Engineer: A phenylalanine stands out on one helix of our target, a TniQ family protein from Paenibacillus, and we have a nanobody directed at that site.

The target sequence is MVMYGGMPLPYPDELLYSVITRYHLRMNNSSPKWTFRELFGTDYVIPTLDLPSHFDNLSPRSQIMCITSDQWIDEHTLYSYYAPFLPQSRSRQLKQMMRSNDGSGIHTLVGITASSMERNSELHFCPSCYEEDIQRFGEPYWHRVHQAVGVMVCPEHRIVLHRITHPVSDRHGLTVLPIARHLFQSHPLVLPIRERTHLLLH

The starting nanobody is QVQLQESGGGLVQAGGSLRLSCAASAAISSLYAIGWYRQAPGKERAAAAAAILGAGTFAADSVKGRFTISRDNAKNTVYLQMNSLKPEDTAVYYCAARGLLRVSESYWGQGTQVTVSS

Here is the predicted structure of the unmutated complex.
Amino acid sequence: MVMYGGMPLPYPDELLYSVITRYHLRMNNSSPKWTFRELFGTDYVIPTLDLPSHFDNLSPRSQIMCITSDQWIDEHTLYSYYAPFLPQSRSRQLKQMMRSNDGSGIHTLVGITASSMERNSELHFCPSCYEEDIQRFGEPYWHRVHQAVGVMVCPEHRIVLHRITHPVSDRHGLTVLPIARHLFQSHPLVLPIRERTHLLLH
Amino acid sequence: QVQLQESGGGLVQAGGSLRLSCAASAAISSLYAIGWYRQAPGKERAAAAAAILGAGTFAADSVKGRFTISRDNAKNTVYLQMNSLKPEDTAVYYCAARGLLRVSESYWGQGTQVTVSS
Repeated sequence: MVMYGGMPLPYPDELLYSVITRYHLRMNNSSPKWTFRELFGTDYVIPTLDLPSHFDNLSPRSQIMCITSDQWIDEHTLYSYYAPFLPQSRSRQLKQMMRSNDGSGIHTLVGITASSMERNSELHFCPSCYEEDIQRFGEPYWHRVHQAVGVMVCPEHRIVLHRITHPVSDRHGLTVLPIARHLFQSHPLVLPIRERTHLLLH
Repeated sequence: QVQLQESGGGLVQAGGSLRLSCAASAAISSLYAIGWYRQAPGKERAAAAAAILGAGTFAADSVKGRFTISRDNAKNTVYLQMNSLKPEDTAVYYCAARGLLRVSESYWGQGTQVTVSS
């Protein structure tokens, strides 16, 4: 159910960035800053793709009472891809920073782990998920697993992920996956040779 | 569901080596991560070393340079080579894995005891 005045429910495996982008478009705000102020209580926040902060502000403001800050972090960000490999104290500190109003040290805190797993600099999608999502939900969205470092192949459809050649940022500065396929072009990711022998598996 | 079975634990003198094996019921090339956690007496379970999709590896600071993780995809098996063992490496070692879509959920083996005598 989509509620006016509140953030829409996340789709399966949807990245928070994607939920915010869909919400922003539905509200037809002239600037993302107005959407961020509504959701976070301040317009100084620009949510990152991987490890955004301000979840203790976001959770109640979203008007989605069945999803806690911890659940947002665990299921709709890349936290669960990094946390198992950090010392327990650092994983707790990371989640606390993501809940808090001050996320400025998040990427420094994940340091060596993040540097051994290079961060993606662009958004990825599966063309088959794109079509399936439109059929199931009426719109495409950014899947979390497609953004995880090291994931080059869609785990459901077993095809190579794509990037958009000329990203369509609307005038609001958020990267949109357009509902009409003809409005954008994409290219498959280029795989290292060792990964080509394994990524089109099963 | 991924089932994991560890082997290769035992008693070894300080300075010695052991090789642990973890056989997986699913293709380890289809997992986001597979590796080893350990729990020493009186301590919390902690990650020791892991293989991560995209050919990355992780090793905890306390074992870097001494423990090496490797895998044999044809046998669906992950190995932990433990060299220069110290008494503080004494622990139950658990194989653990995480899937791509349900990365918040983990699969665990039953554990294998490693005891390093001084």

Analyst: That is target F85, numbering sequentially along each chain. Binder A33, A50, I52 and F58 gather around it, while CDR3 lies across target S80, Y81, V145 and P155. All structures and outcomes here are computed, with no experiment behind them.

Engineer: Mutations are all in the binder, and each trial faces the incumbent, the best design so far. Trial 1 has S to K at position 29, L to F at 100 and S to A at 104.

Analyst: Predicted affinity is lower. F100 keeps the leucine's contacts and adds target V151, but A104 forfeits hydrogen bonds to target D74, E75 and S80. K29 also brings positive charge near target R158. Either cost could matter.

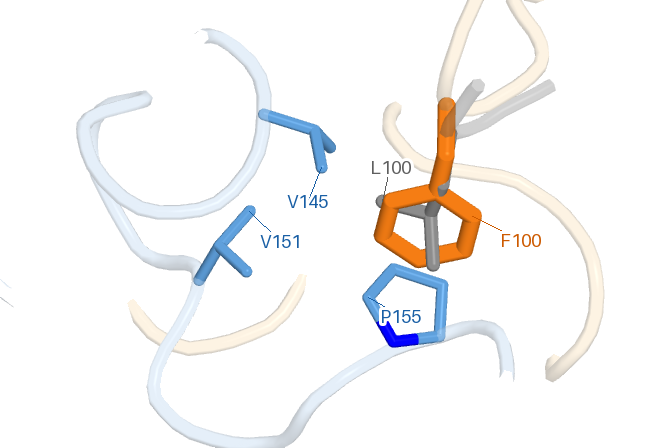
L to F at position 100 beside target V145, V151 and P155, with old side chains gray, new ones orange and target residues blue. Throughout, dashed lines are the polar contacts of just the one model drawn; the text goes by what most predictions agree on, which may be fewer bonds.

Engineer: Trial 2 takes Y to F at position 32 and F to Y at 58.

Analyst: It lowers predicted affinity, and no reliable pose emerges. Position 32 loses the hydroxyl that probably bonded to the target's V149 backbone, while 58 gains one where it met target F85.

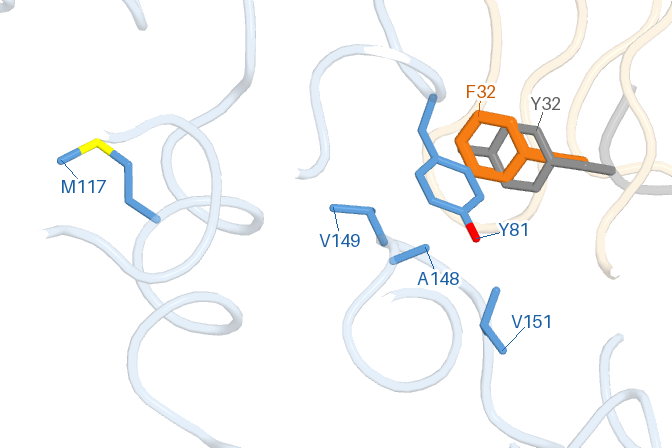
Y to F at position 32 near target Y81, V149 and V151.

Engineer: And trial 3, with F to E at position 58, L to Y at 101 and S to N at 104?

Analyst: Lower predicted affinity, with the placement uncertain. Glutamate plausibly suits target F85 poorly, but L101's packing on target V145, P155 and E156 and S104's hydrogen bonds are also at stake.

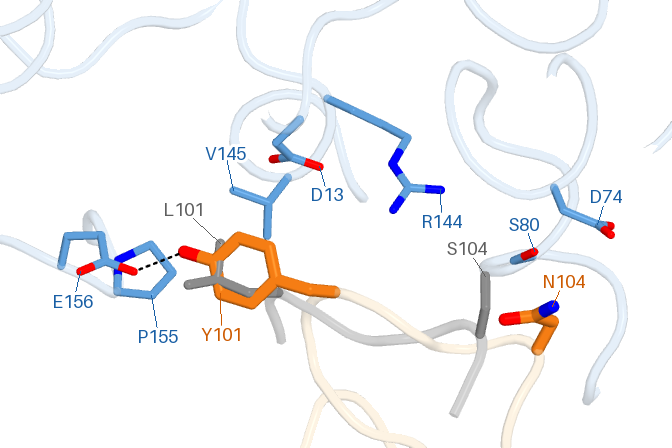
L to Y at position 101 and S to N at 104, near target D74, S80, V145 and P155.

Engineer: Trial 4 pairs S to D at position 29 with S to I at 104.

Analyst: Predicted affinity is much lower, and the pose is unresolved. S29 only grazed target L201, so I suspect position 104, where isoleucine cannot replace the serine's hydrogen-bonding hydroxyl.

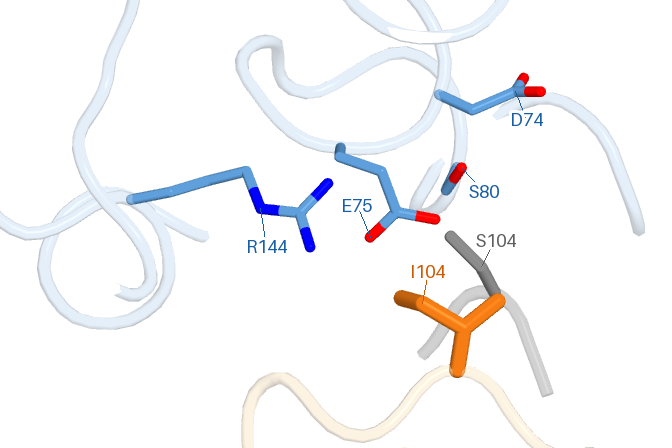
S to I at position 104, laid onto the earlier pose, near target D74, E75 and S80.

Engineer: What about trial 5, S to I at position 29 and A to K at 50?

Analyst: Predicted affinity ends up far lower, without a dependable pose. A50 sat against target F85, where a long, charged lysine may not fit.

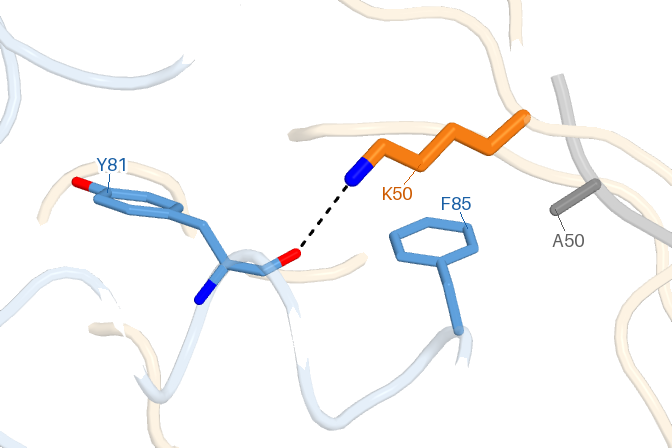
A to K at position 50 near target Y81 and F85.

Engineer: Trial 6 brings L to H at position 101 and V to Y at 103.

Analyst: The pair gives much lower predicted affinity and no trustworthy structure. L101 rested on target V145 and P155, and V103 on target S80 and Y81. Polar rings may fit those surfaces less well.

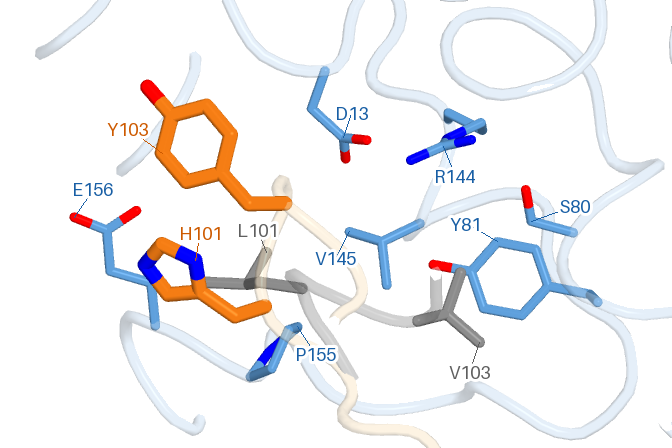
L to H at position 101 and V to Y at 103, near target S80, Y81, V145 and P155.

Engineer: In trial 7, it is Y to H at position 32 and R to L at 98.

Analyst: Predicted affinity comes out lower. The binder shifts, and L98 adds target F85 to the arginine's P84 contact. H32 keeps target Y81 but loses V151 and the V149 hydrogen bond, which may outweigh that gain.

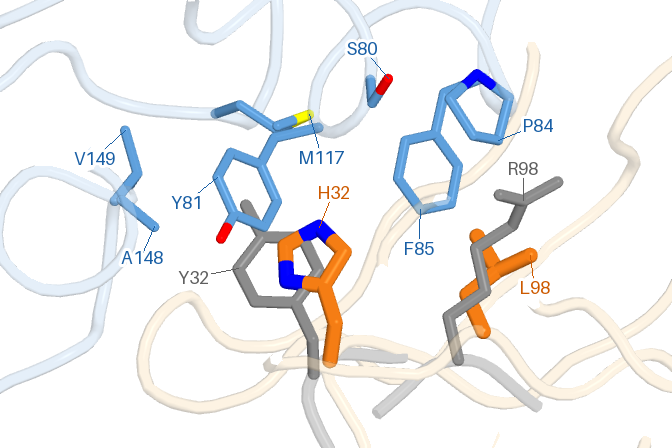
Y to H at position 32 and R to L at 98, near target Y81, P84, F85 and V149.

Engineer: How does trial 8 fare, with S to F at position 29 and S to G at 104?

Analyst: Far lower in predicted affinity, with no settled pose. Glycine removes the hydroxyl and may loosen CDR3. However, the losses at 104 all involve other mutations, so its role remains an inference.

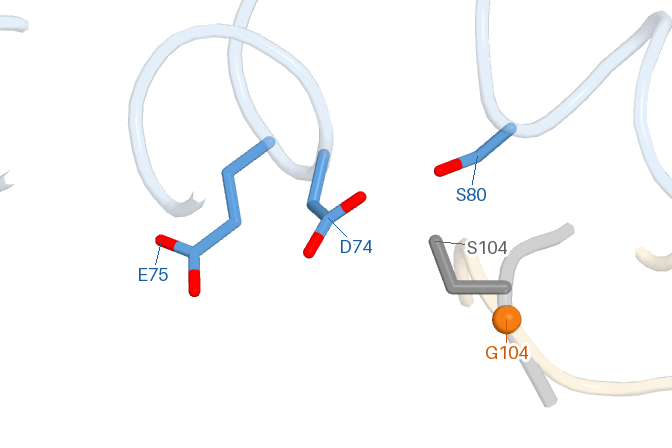
S to G at position 104 near target D74, E75 and S80.

Engineer: Trial 9 combines T to I at position 57 with V to P at 103.

Analyst: Predicted affinity is much higher, making this the incumbent. In a shifted pose, P103 retains target S80 and Y81 and also reaches R144. Proline may brace the loop in a useful shape. I57 finds no consistent partner, though its contribution cannot be excluded.

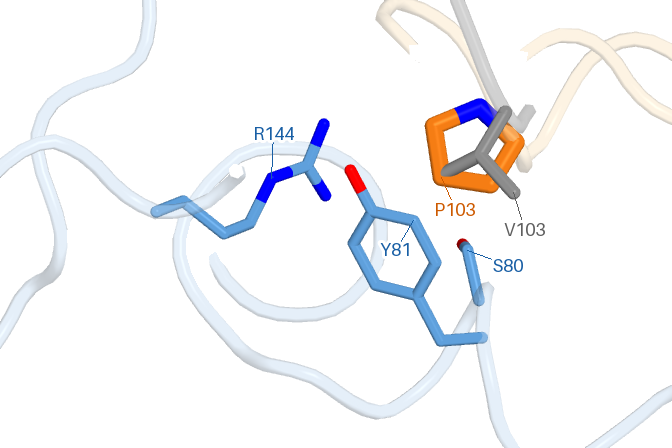
V to P at position 103 beside target S80, Y81 and R144.

Engineer: On that background, trial 10 has S to G at position 29, F to L at 58 and L to F at 101.

Analyst: These yield lower predicted affinity. G29 loses target H202, and L58 offers target F85 a smaller, nonaromatic partner. F101 keeps its packing and adds a backbone hydrogen bond to target R144, so the contacts give no clear culprit.

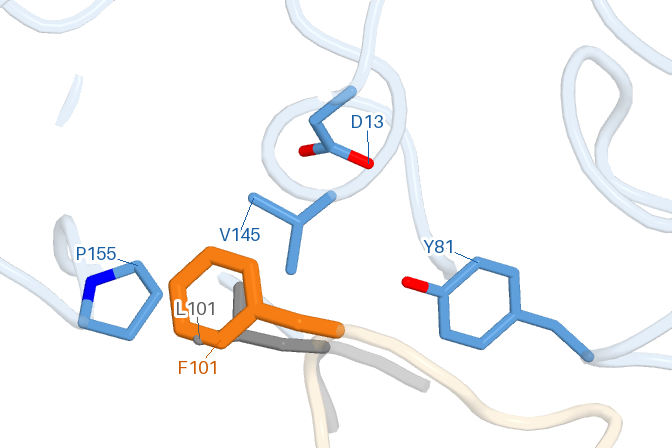
L to F at position 101 near target V145 and P155.

Engineer: Trial 11 changes A to R at position 50, I to D at 52 and L to V at 53.

Analyst: Predicted affinity is far lower. R50 bonds to the target's P84 backbone, but both it and D52 put charge against nonpolar F85, probably at a cost. The binder moves: F58 leaves that ring, and V53 meets target G150 instead of V151.

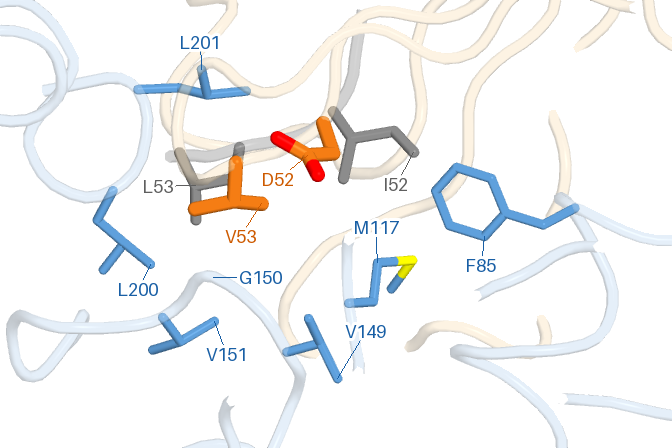
L to V at position 53 and I to D at 52, near target F85, G150 and V151.

Engineer: For trial 12, consider Y to L at position 32, G to Y at 54 and L to R at 101.

Analyst: The result is much lower predicted affinity and an unreliable pose. Leucine cannot make Y32's side-chain hydrogen bond, Y54 adds bulk near target G150, and R101 charges a nonpolar contact. Any could be responsible.

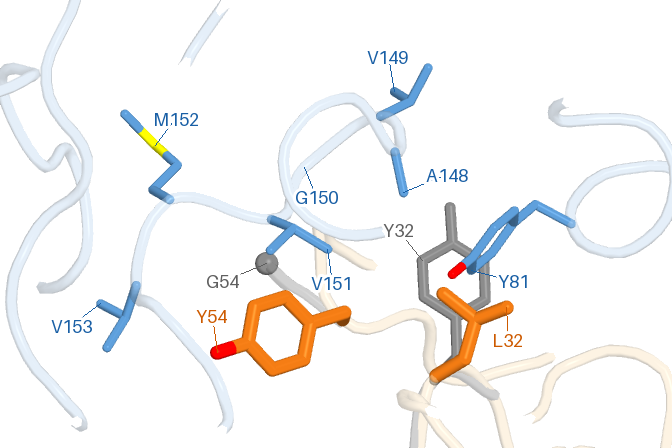
G to Y at position 54 and Y to L at 32, near target Y81, V149, G150 and V151.

Engineer: Trial 13 has I to T at position 28, G to D at 54 and A to R at 55.

Analyst: Higher predicted affinity, so all three join the incumbent. A55 merely brushed target E195, whereas R55 is long enough to lie against R194. The pose adjusts and binder L53 gains target G150. T28 and D54 make no lasting contact, but the credit cannot be divided.

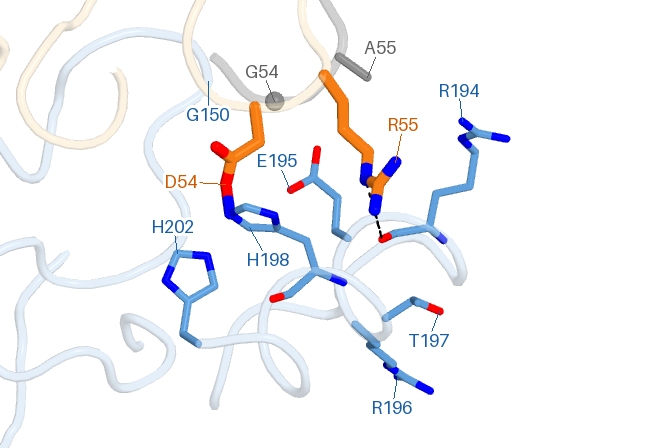
A to R at position 55 and G to D at 54, near target G150, R194 and E195.

Engineer: Trial 14 follows with D to L at position 54 and L to I at 101.

Analyst: Predicted affinity lands much lower. L54 takes over target G150 and V151 from binder L53, and I52 leaves target F85. I101 holds target P155 but loses V145, perhaps because it branches closer to the backbone.

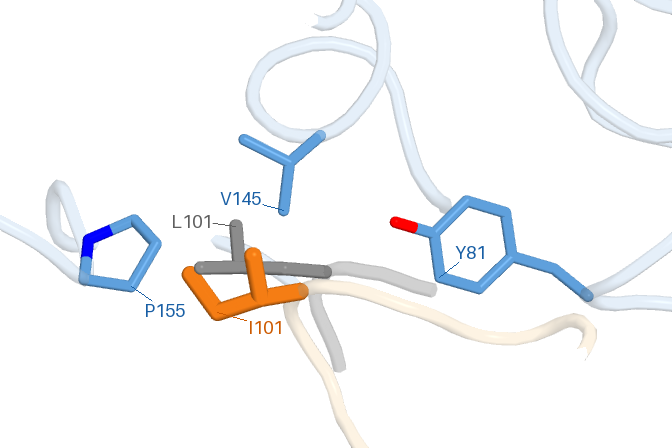
L to I at position 101 near target V145 and P155.

Engineer: What of trial 15, A to P at position 33, L to P at 53 and R to L at 55?

Analyst: It has far lower predicted affinity and no credible pose. The original residues touched target F85, G150, V151 and R194, and the prolines may distort the backbone supporting those contacts.

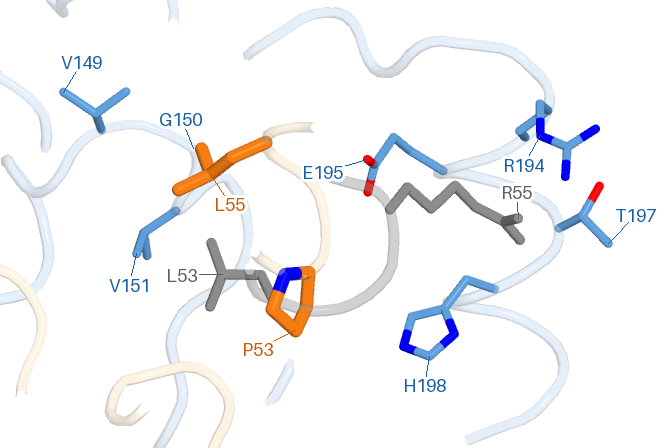
R to L at position 55 and L to P at 53, laid onto the earlier pose, near target G150, V151 and R194.

Engineer: Trial 16 is D to S at position 54 and R to K at 55.

Analyst: Predicted affinity is lower. S54 skims target E195, while K55 loses R194 and only grazes L191 and P192. Positive charge alone seems insufficient, so arginine's flat tip or the neighboring aspartate may matter.

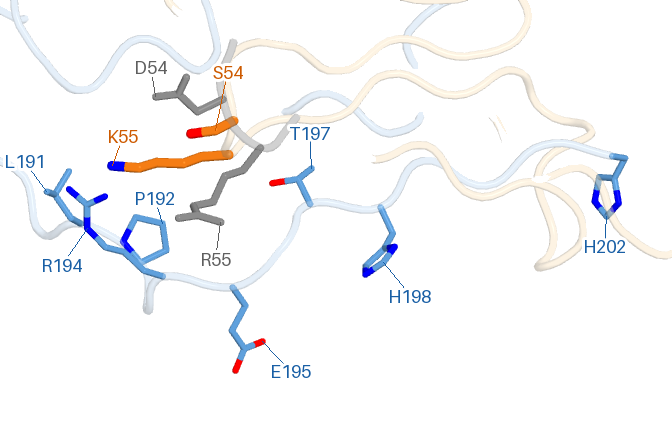
R to K at position 55 and D to S at 54, near target L191, P192, R194 and E195.

Engineer: Trial 17 makes S to D at position 30 and L to R at 31.

Analyst: Predicted affinity is higher, and both are kept. Neither old residue had a stable contact. Now D30 forms a salt bridge with target R158, and R31 bonds to the target backbone at P155 and E156, despite R158's like charge nearby. The binder shifts, and Y32 gives up its contacts, apparently an affordable trade.

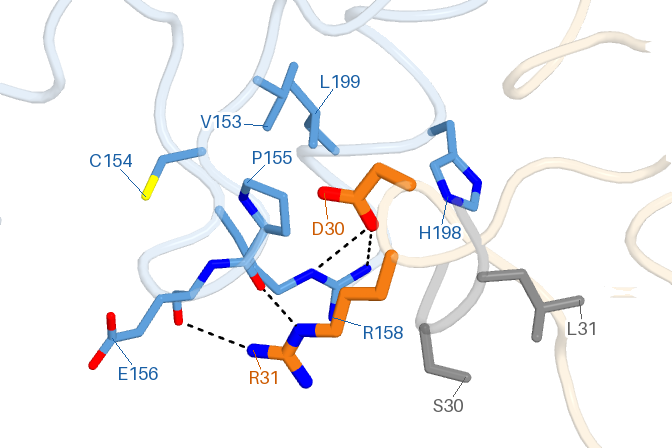
L to R at position 31 and S to D at 30, with the old binder laid onto the new pose, near target P155, E156 and R158.

Engineer: Which design is best overall?

Analyst: This one, carrying the mutations from trials 9, 13 and 17: QVQLQESGGGLVQAGGSLRLSCAASAATSDRYAIGWYRQAPGKERAAAAAAILDRGIFAADSVKGRFTISRDNAKNTVYLQMNSLKPEDTAVYYCAARGLLRPSESYWGQGTQVTVSS

Its predicted affinity is much higher than the start's, and its modelled interface is confident. Here binder D54 and R55 form salt bridges with target R194 and E195 respectively, and I57 reaches F85.

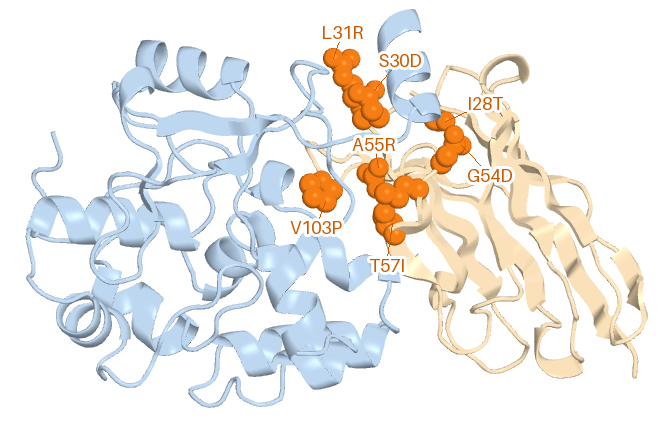
The final complex, target pale blue and binder pale orange, with side chains that differ from the start as orange spheres.

Engineer: So what does this target want?

Analyst: The predictions favor nonpolar cover for target F85, from binder A47, A50, I57 and F58, with I52 against target G150 and V151. In CDR3, they favor leucines at 100 and 101 against target P155, and proline at 103 against S80, Y81 and R144. Around this core, they favor complementary polar partners: D30 for target R158, R31 for the backbone beside it, and D54 and R55 for target R194 and E195.

They argue against charge beside target F85, proline at binder 33 or 53, and replacing L101. Binder Y32 and S104 seem worth keeping in the starting pose, though neither is among the final contacts. Because mutations came in groups, each preference is an inference.